# Side-chain substitutions in a minibinder against acylphosphatase

A tryptophan on a loop of acylphosphatase offers its broad indole ring to a helical, 65-residue minibinder.

Target sequence: MKRPGRDRRPLRRPALSCLNPGIEHGERPVTEAKTVRVVIEGRVQGVWFRGWTIEQAAARGLAGWVRNRSDGRVEALFHGPAVTVDDMVAACRHGPAAAAVTRVTVEPAVEAVGHDFHQRPTA

Starting binder: DEIERILELGEKNYRKFKKYMKKNMPEEYELLMKYIRGKMSFEEFKKELEKMSPEKRRILIEFRQ

Co-folded model of the target and the binder:
């Protein structure tokens, strides 16, 4: 009795996706940088949102800035690895515990930034 | 007068506010950092604020960030 199924060792199985040939030397996602401008609405001023943003962005190694807007919104620019920027934006949907965020608007931006994350004057 | 200057600093320049607080009000600084960094809930933060003198509580409650 032959066992033809043994010739089908493709069972060394792509279940280990890291072993797929396309991944071994394929394009590993290099950390792509992106820049986004974010506008945050809700009860977001007077709740340490800017201080919270600076701490969170610095902990992630992001560059950019944050400021209050005179209309009651918070505005920020985040620059860094795309995955890290996305994570920061997700955090902004919650903010510090005292905040009540109702809307976060995100737009791509093309703005030169330095290496730090800082506060800008209210605009 | 001194309190108003601290409040204004907190509104205008977080980095300088942190430096001032760390030097001059280190216990309150550490409390604020725990809250901001998510190591303390807002309810617990309010509870700790109630233990402070009114002057110190005003600085942290009337913050402009």
């Amino acid at each position: 009795m032959k066992r033809p199924g043994r010739d089908r060792r493709p069972l060394r199985r792509p279940a280990l996706s890291c072993l797929n040939p396309g991944i071994e030397h394929g394009e590993r996602p290099v950390t792509e940088a992106k820049t986004v401008r974010v506008v945050i609405e809700g009860r977001v001023q007077g709740v340490w949102f800017r201080g919270w943003t600076i701490e969170q962005a610095a902990a992630r190694g992001l560059a950019g800035w944050v400021r209050n807007r005179s209309d009651g919104r918070v505005e920020a620019l985040f620059h860094g690895p795309a995955v890290t920027v996305d994570d920061m934006v997700a955090a902004c949907r919650h903010g510090p515990a005292a905040a009540a965020v109702t809307r976060v608007t995100v737009e791509p931006a093309v703005e030169a930034v330095g290496h730090d994350f800082h506060q800008r004057p209210t605009a | 007068d001194e309190i108003e200057r601290i409040l204004e600093l907190g509104e205008k320049n977080y980095r300088k506010f942190k430096k001032y607080m760390k030097k001059n009000m280190p216990e309150e600084y550490e409390l604020l950092m725990k809250y901001i960094r998510g190591k303390m809930s807002f309810e617990e933060f309010k509870k700790e604020l109630e233990k402070m003198s009114p002057e110190k509580r005003r600085i942290l409650i009337e913050f402009r960030q």

This residue, target Trp48, precedes a helix bearing Arg50, Gly51, Trp52, Ile54 and Glu55. Each trial modifies the template, meaning the best design so far. All structures are computational predictions, and outcomes are calculated from their interfaces rather than measured.

## Aromatic residues around target Trp48

Trial 1, Tyr14Gln in binder helix 2, ranks worse. Tyrosine lies against target Trp48, Gly51, Ile54 and Glu55 and hydrogen-bonds to Glu55, whereas glutamine turns to target His118 and Gln119. The ring probably matters because it covers the flat patch at the glycine.

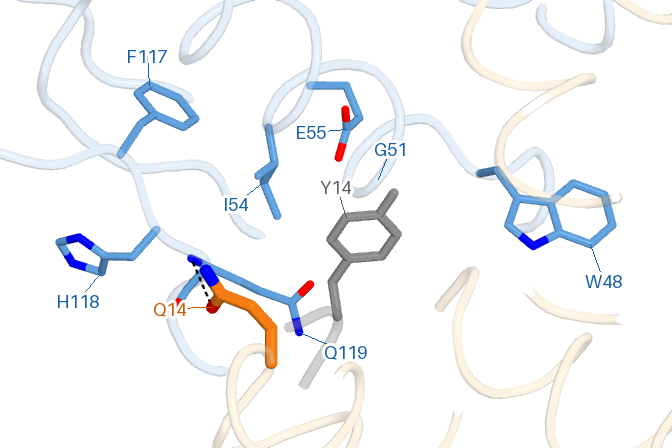
Tyr14Gln, with the old side chain in gray, the new in orange and target residues, including Trp48, Glu55 and Gln119, in blue. These views use one predicted model apiece and draw its polar contacts as dashes; the text counts only contacts that most of the models share.

In trial 2, Phe63Tyr in helix 5 leaves predicted affinity about the same and is not kept. Either ring rests on target Trp48, and the added hydroxyl gains no hydrogen bond to the target.

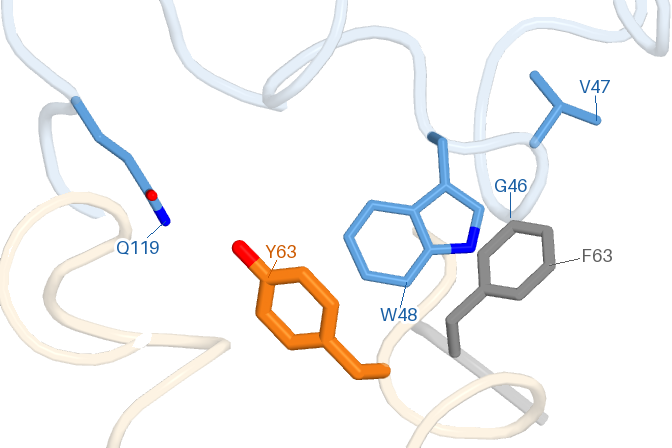
Phe63Tyr beside target Gly46, Val47 and Trp48.

Tyr14His, trial 3, is expected to hurt. The variant cannot be placed reliably, but the smaller imidazole may fail to reproduce tyrosine's packing and its reach to target Glu55.

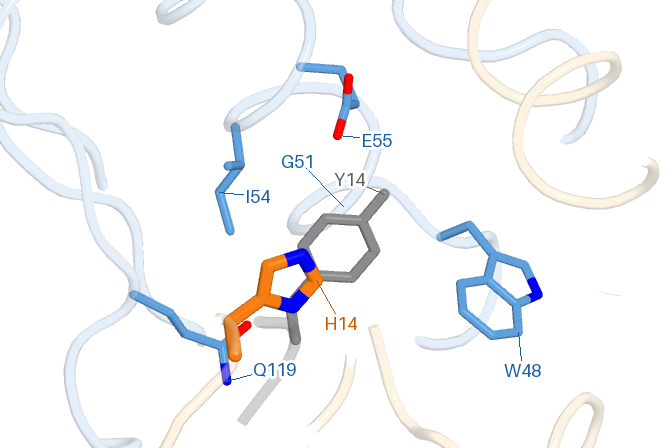
Tyr14His with target Gly51, Ile54 and Glu55.

## Charged and nonpolar contacts along the target helix

With Glu11Asn/Met33His in trial 4, predicted affinity decreases sharply. In the template, Glu11 of helix 1 forms a salt bridge with target Arg50, and Met33 of helix 3 grazes target Glu55. Neutral asparagine cannot keep that charge pair, although the new contacts are uncertain and either substitution could contribute.

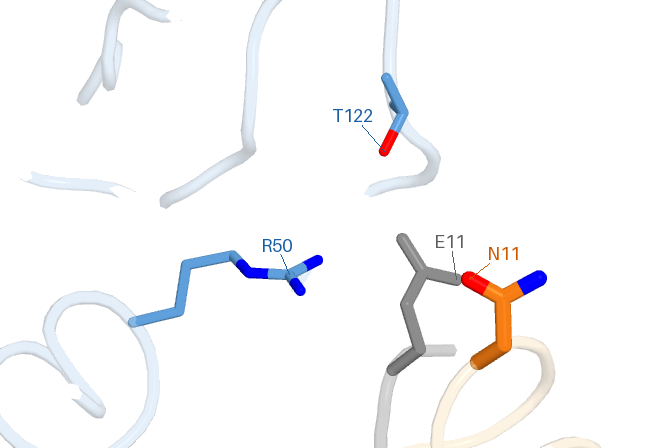
Glu11Asn near target Arg50 and Thr122, with the variant laid onto the template's pose.

Trial 5, Phe17Trp/Lys18Met/Phe63Ala, ranks worse. It enlarges one binder ring touching target Trp48, removes another, and eliminates the charge through which Lys18 pairs with target Glu55. No dependable structure emerges, and the three effects cannot be separated.

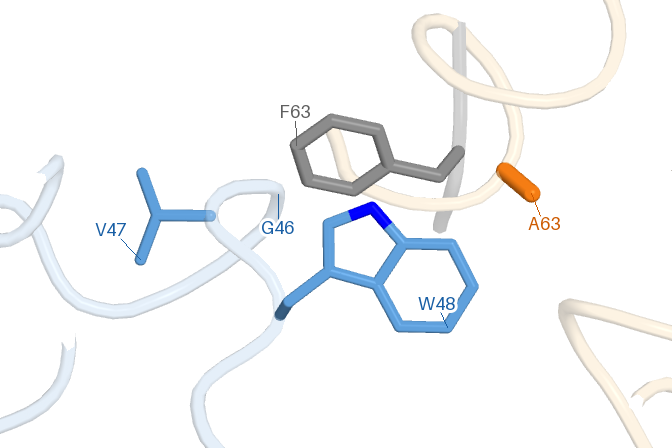
Phe63Ala superimposed on the template's pose, with target Gly46, Val47 and Trp48.

Phe17Leu/Ile36Gln ranks far worse in trial 6. Both original residues touch target Trp48, and Ile36 in helix 3 also meets target Trp52 and Glu55. A polar amide may suit these tryptophans poorly, but the binding geometry is unresolved and losing the Phe17 ring could also matter.

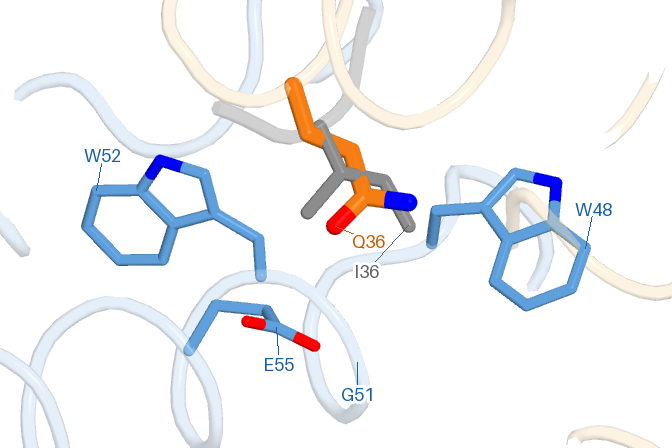
Ile36Gln overlaid on the template's pose, with target Trp48, Trp52 and Glu55.

Trial 7 makes Glu11Lys alone, and predicted affinity decreases. A backbone hydrogen bond to target Gln119 survives, but the salt bridge to target Arg50 disappears, and binder Tyr14 and Phe17 lose contact with Trp48. The arginine appears to favor an oppositely charged partner.

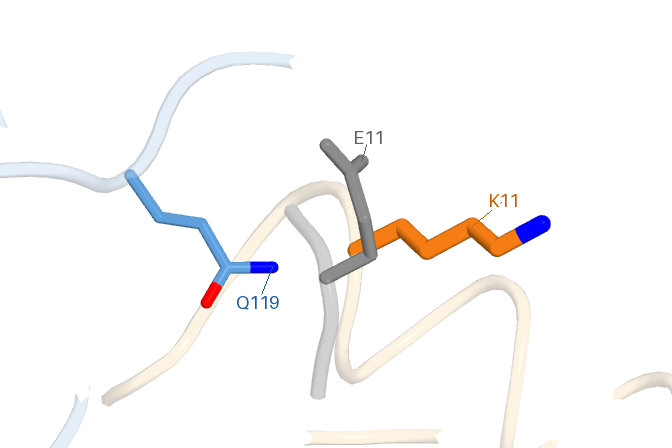
Glu11Lys near target Gln119, with the old binder laid onto the new pose.

Arg15Leu/Tyr35Phe, trial 8, ranks better and becomes the template. In helix 2, Arg15 hydrogen-bonds to the backbone of target Phe117, whereas leucine only brushes target Ile54. In helix 3, phenylalanine keeps tyrosine's packing against target Trp48 but gives up its bond to the backbone of target Ala98. The contacts do not explain the gain, though the two polar groups may have cost more to desolvate than their bonds repaid.

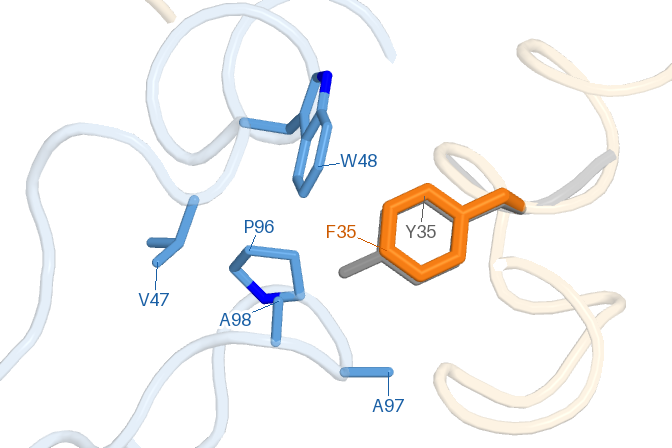
Tyr35Phe with target Trp48, Pro96, Ala97 and Ala98.

In trial 9, Glu11Asp/Lys18Glu/Ile36Ala is expected to hurt greatly. It shortens the acid paired with target Arg50, reverses the charge facing target Glu55 and trims the side chain against target Trp48 and Trp52. Each is a plausible liability, but the variant has no reliable placement.

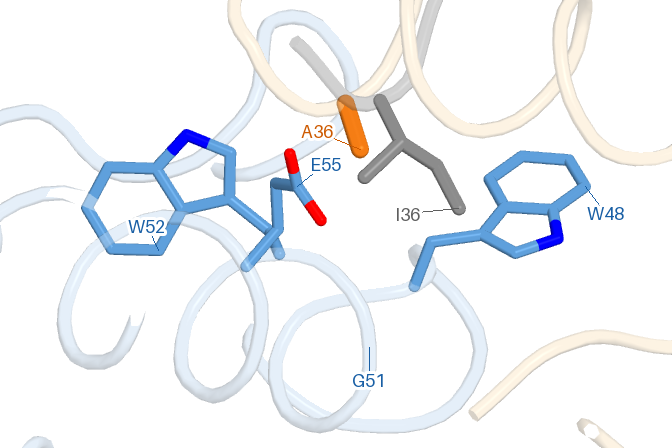
Ile36Ala with target Trp48, Gly51, Trp52 and Glu55.

Trial 10, Tyr14Leu/Ile36Ala/Phe42Leu, ranks far worse. All three side chains shrink: two that cover the target helix, and Phe42 in binder helix 4, which rests on target Ala97 and Ala98. Lost packing is a likely cause, although the new arrangement is uncertain.

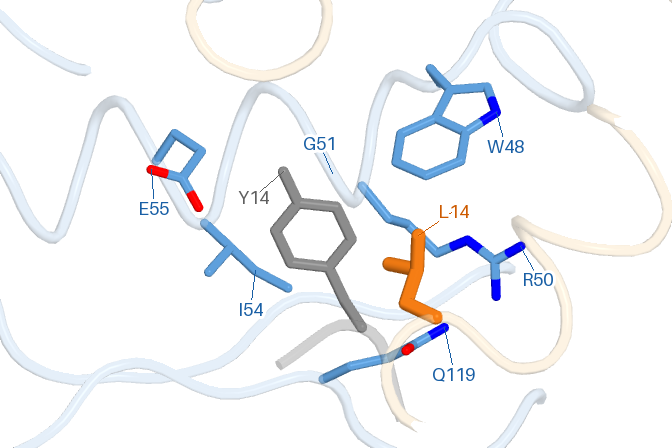
Tyr14Leu with target Gly51, Ile54 and Glu55.

For Tyr14Ile/Met33Phe in trial 11, predicted affinity decreases steeply. Isoleucine still covers target Gly51 and Ile54 but loses tyrosine's packing and hydrogen bond with Glu55. Binder Phe33 now lies against that glutamate, which methionine only grazed. The loss cannot be assigned to either substitution alone.

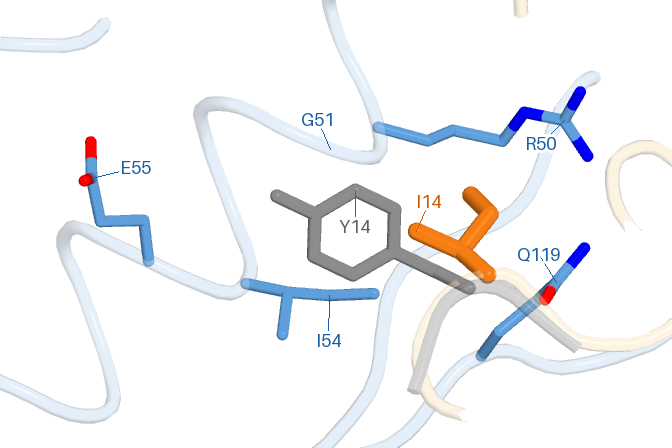
Tyr14Ile with target Arg50, Gly51, Ile54 and Glu55.

## The flanks at target Gln119 and Ala97

Trial 12, Asn13Leu/Arg64Gln, is expected to hurt substantially. Binder loop residue 13 loses its light touch on target Gln119. In helix 5, residue 64 exchanges a backbone hydrogen bond to target Arg50 for packing against Gly46 and Trp48. Binder Tyr14 also loses its backbone bond to Gln119, so the new packing may not repay the lost polar contacts.

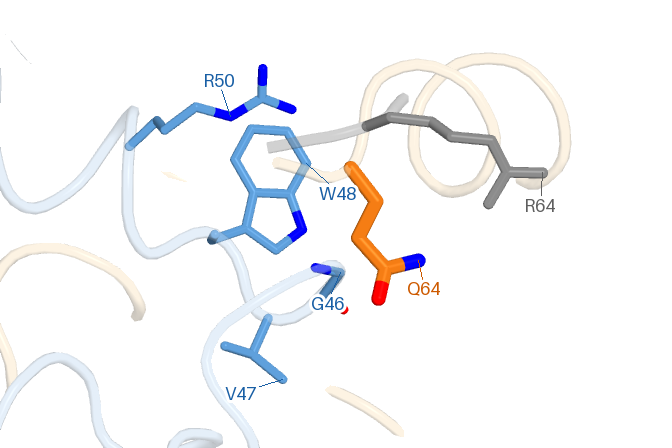
Arg64Gln with target Gly46, Trp48 and Arg50.

Asn13Glu ranks worse in trial 13. Both side chains merely skim target Gln119, so the contacts offer no explanation.

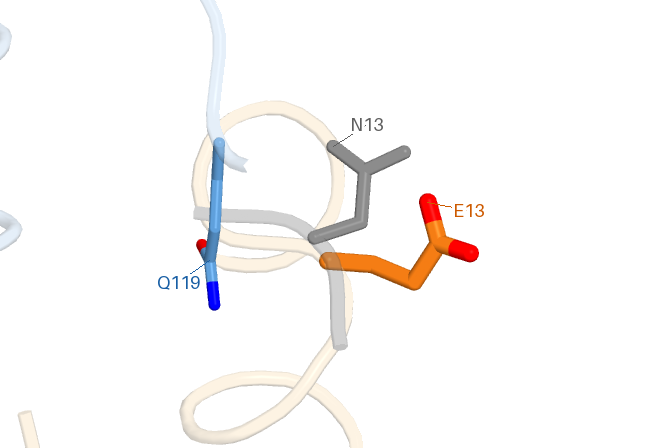
Asn13Glu beside target Gln119.

With Phe42Ala in trial 14, predicted affinity decreases. Alanine scarcely reaches target Ala97 and Ala98, which the phenyl ring covers, suggesting that nonpolar bulk is useful here.

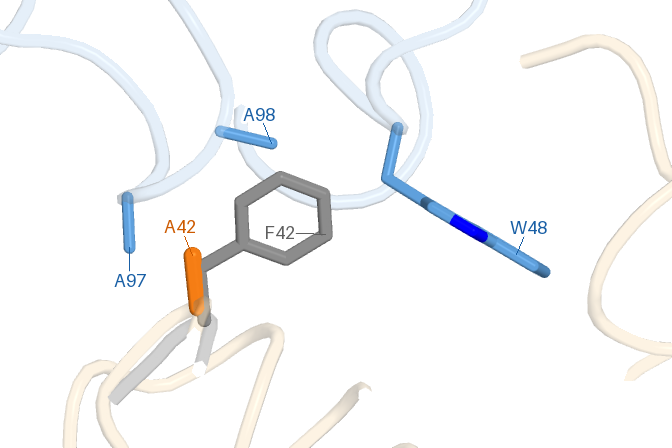
Phe42Ala with target Trp48, Ala97 and Ala98.

Trial 15, Tyr14Arg/Phe42Trp, ranks far worse. A flexible cation replaces the ring over target Gly51 and Ile54, and a larger ring replaces the one against the target alanines. Either could disturb the fit, but the modelled complex is too uncertain to show how.

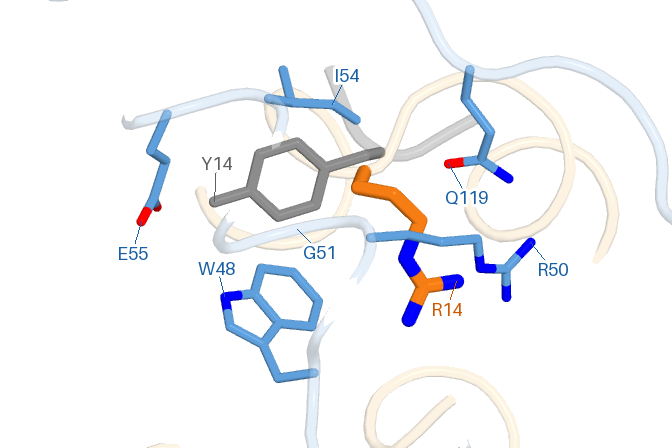
Tyr14Arg with target Arg50, Gly51, Ile54 and Glu55.

Tyr14Ala/Phe35Leu, trial 16, is expected to hurt badly. The binder loses one ring from the target helix and another from target Trp48. Reduced aromatic coverage is a reasonable inference, though no trustworthy pose supports it.

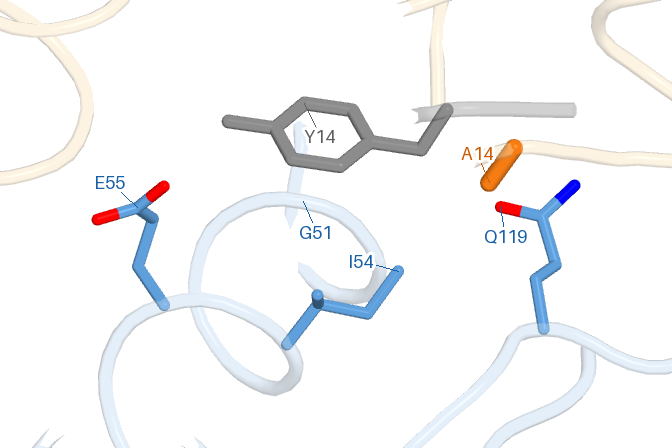
Tyr14Ala with target Gly51, Ile54, Glu55 and Gln119.

## The rim around target Trp48 and Glu55

In trial 17, Leu60Gln in helix 5 greatly increases predicted affinity and is carried forward. Leu60 makes a backbone hydrogen bond to target Trp48, whereas glutamine has no persistent target contact. The binder shifts, bringing its Leu7 onto Trp48 and its Glu11 against target Gly46, with a hydrogen bond to that backbone. Binder Glu11 loses its backbone bond to target Gln119, Arg37 its salt bridge to target Glu55, and Phe42 its contact with target Ala98. The benefit may come indirectly from this repositioning.

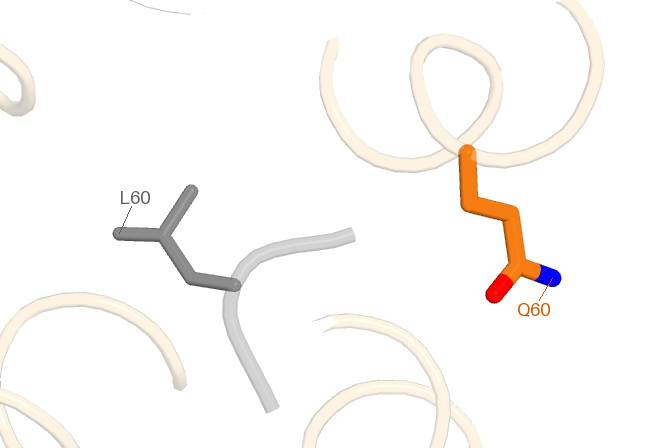
Leu60Gln, with the old binder laid onto the new pose and no target residue near enough to draw.

Met21Phe/Arg37Thr/Gln60Leu, trial 18, ranks better and becomes the template. Residue 37 in helix 3 gives up a marginal contact with target Glu55, while binder residues 21 and 60 have no lasting target contact before or after. The contacts leave the gain unexplained. Because leucine returns at position 60, glutamine is evidently not required in this background.

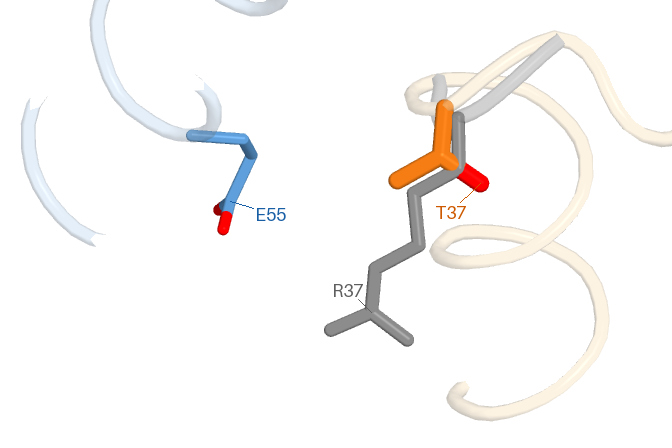
Arg37Thr beside target Glu55.

Trial 19 makes Met33Phe alone, and it ranks far worse. Both side chains lie against target Glu55, but the binder moves. Its Glu11, Ile36 and Phe42 lose packing against target Gly46, Gly51 and Trp48, respectively, although Glu11 regains a backbone bond to Gln119. The rigid ring may fit less readily than flexible methionine, which could also have contributed in trial 11.

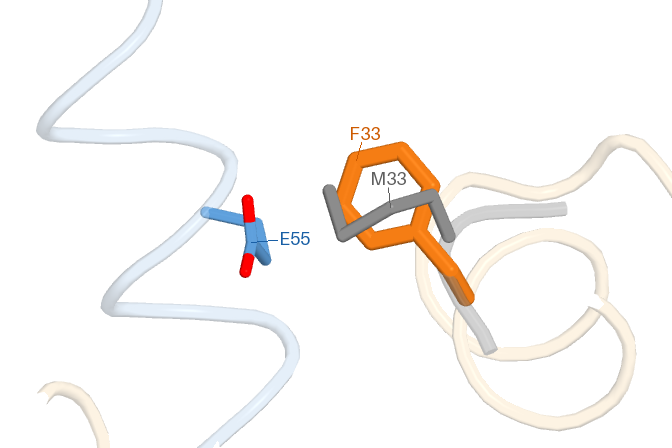
Met33Phe beside target Glu55.

## The interface as a whole

The best design comes from trial 18. It carries Arg15Leu/Met21Phe/Tyr35Phe/Arg37Thr and ranks far better than the starting binder, with a confidently predicted interface.

Final binder: DEIERILELGEKNYLKFKKYFKKNMPEEYELLMKFITGKMSFEEFKKELEKMSPEKRRILIEFRQ

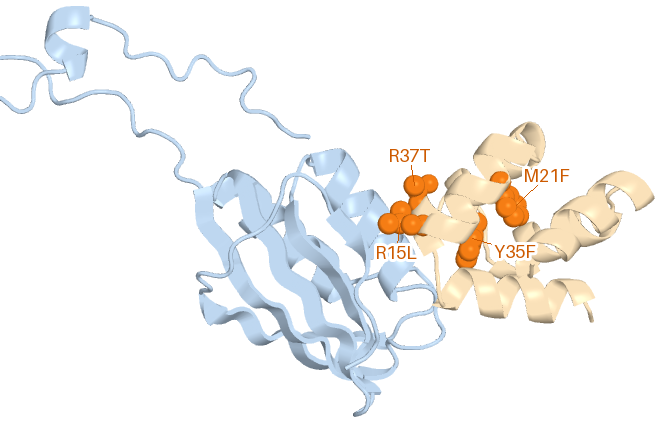
The final complex, with the target in pale blue, the binder in pale orange and side chains that differ from the start as orange spheres.

The predictions favor a largely nonpolar enclosure for target Trp48, supplied by binder Leu7, Tyr14, Phe17, Phe35, Ile36 and Phe42. Complementary charges flank it, with binder Glu11 pairing with target Arg50 and binder Lys18 with target Glu55. Binder Leu15 adds packing against target Ile54 and His118.

Single substitutions give the clearest support for tyrosine at binder position 14, glutamate at 11, flexible methionine at 33 and a phenyl ring at 42. Support for Leu15, Phe17, Lys18, Phe35 and Ile36 is less direct, because they change only in combinations. The predictions argue against replacing Tyr14, breaking the charge pairs at 11 and 18, trimming the nonpolar side chains at 36 and 42, or introducing a ring at 33 or an acid at 13.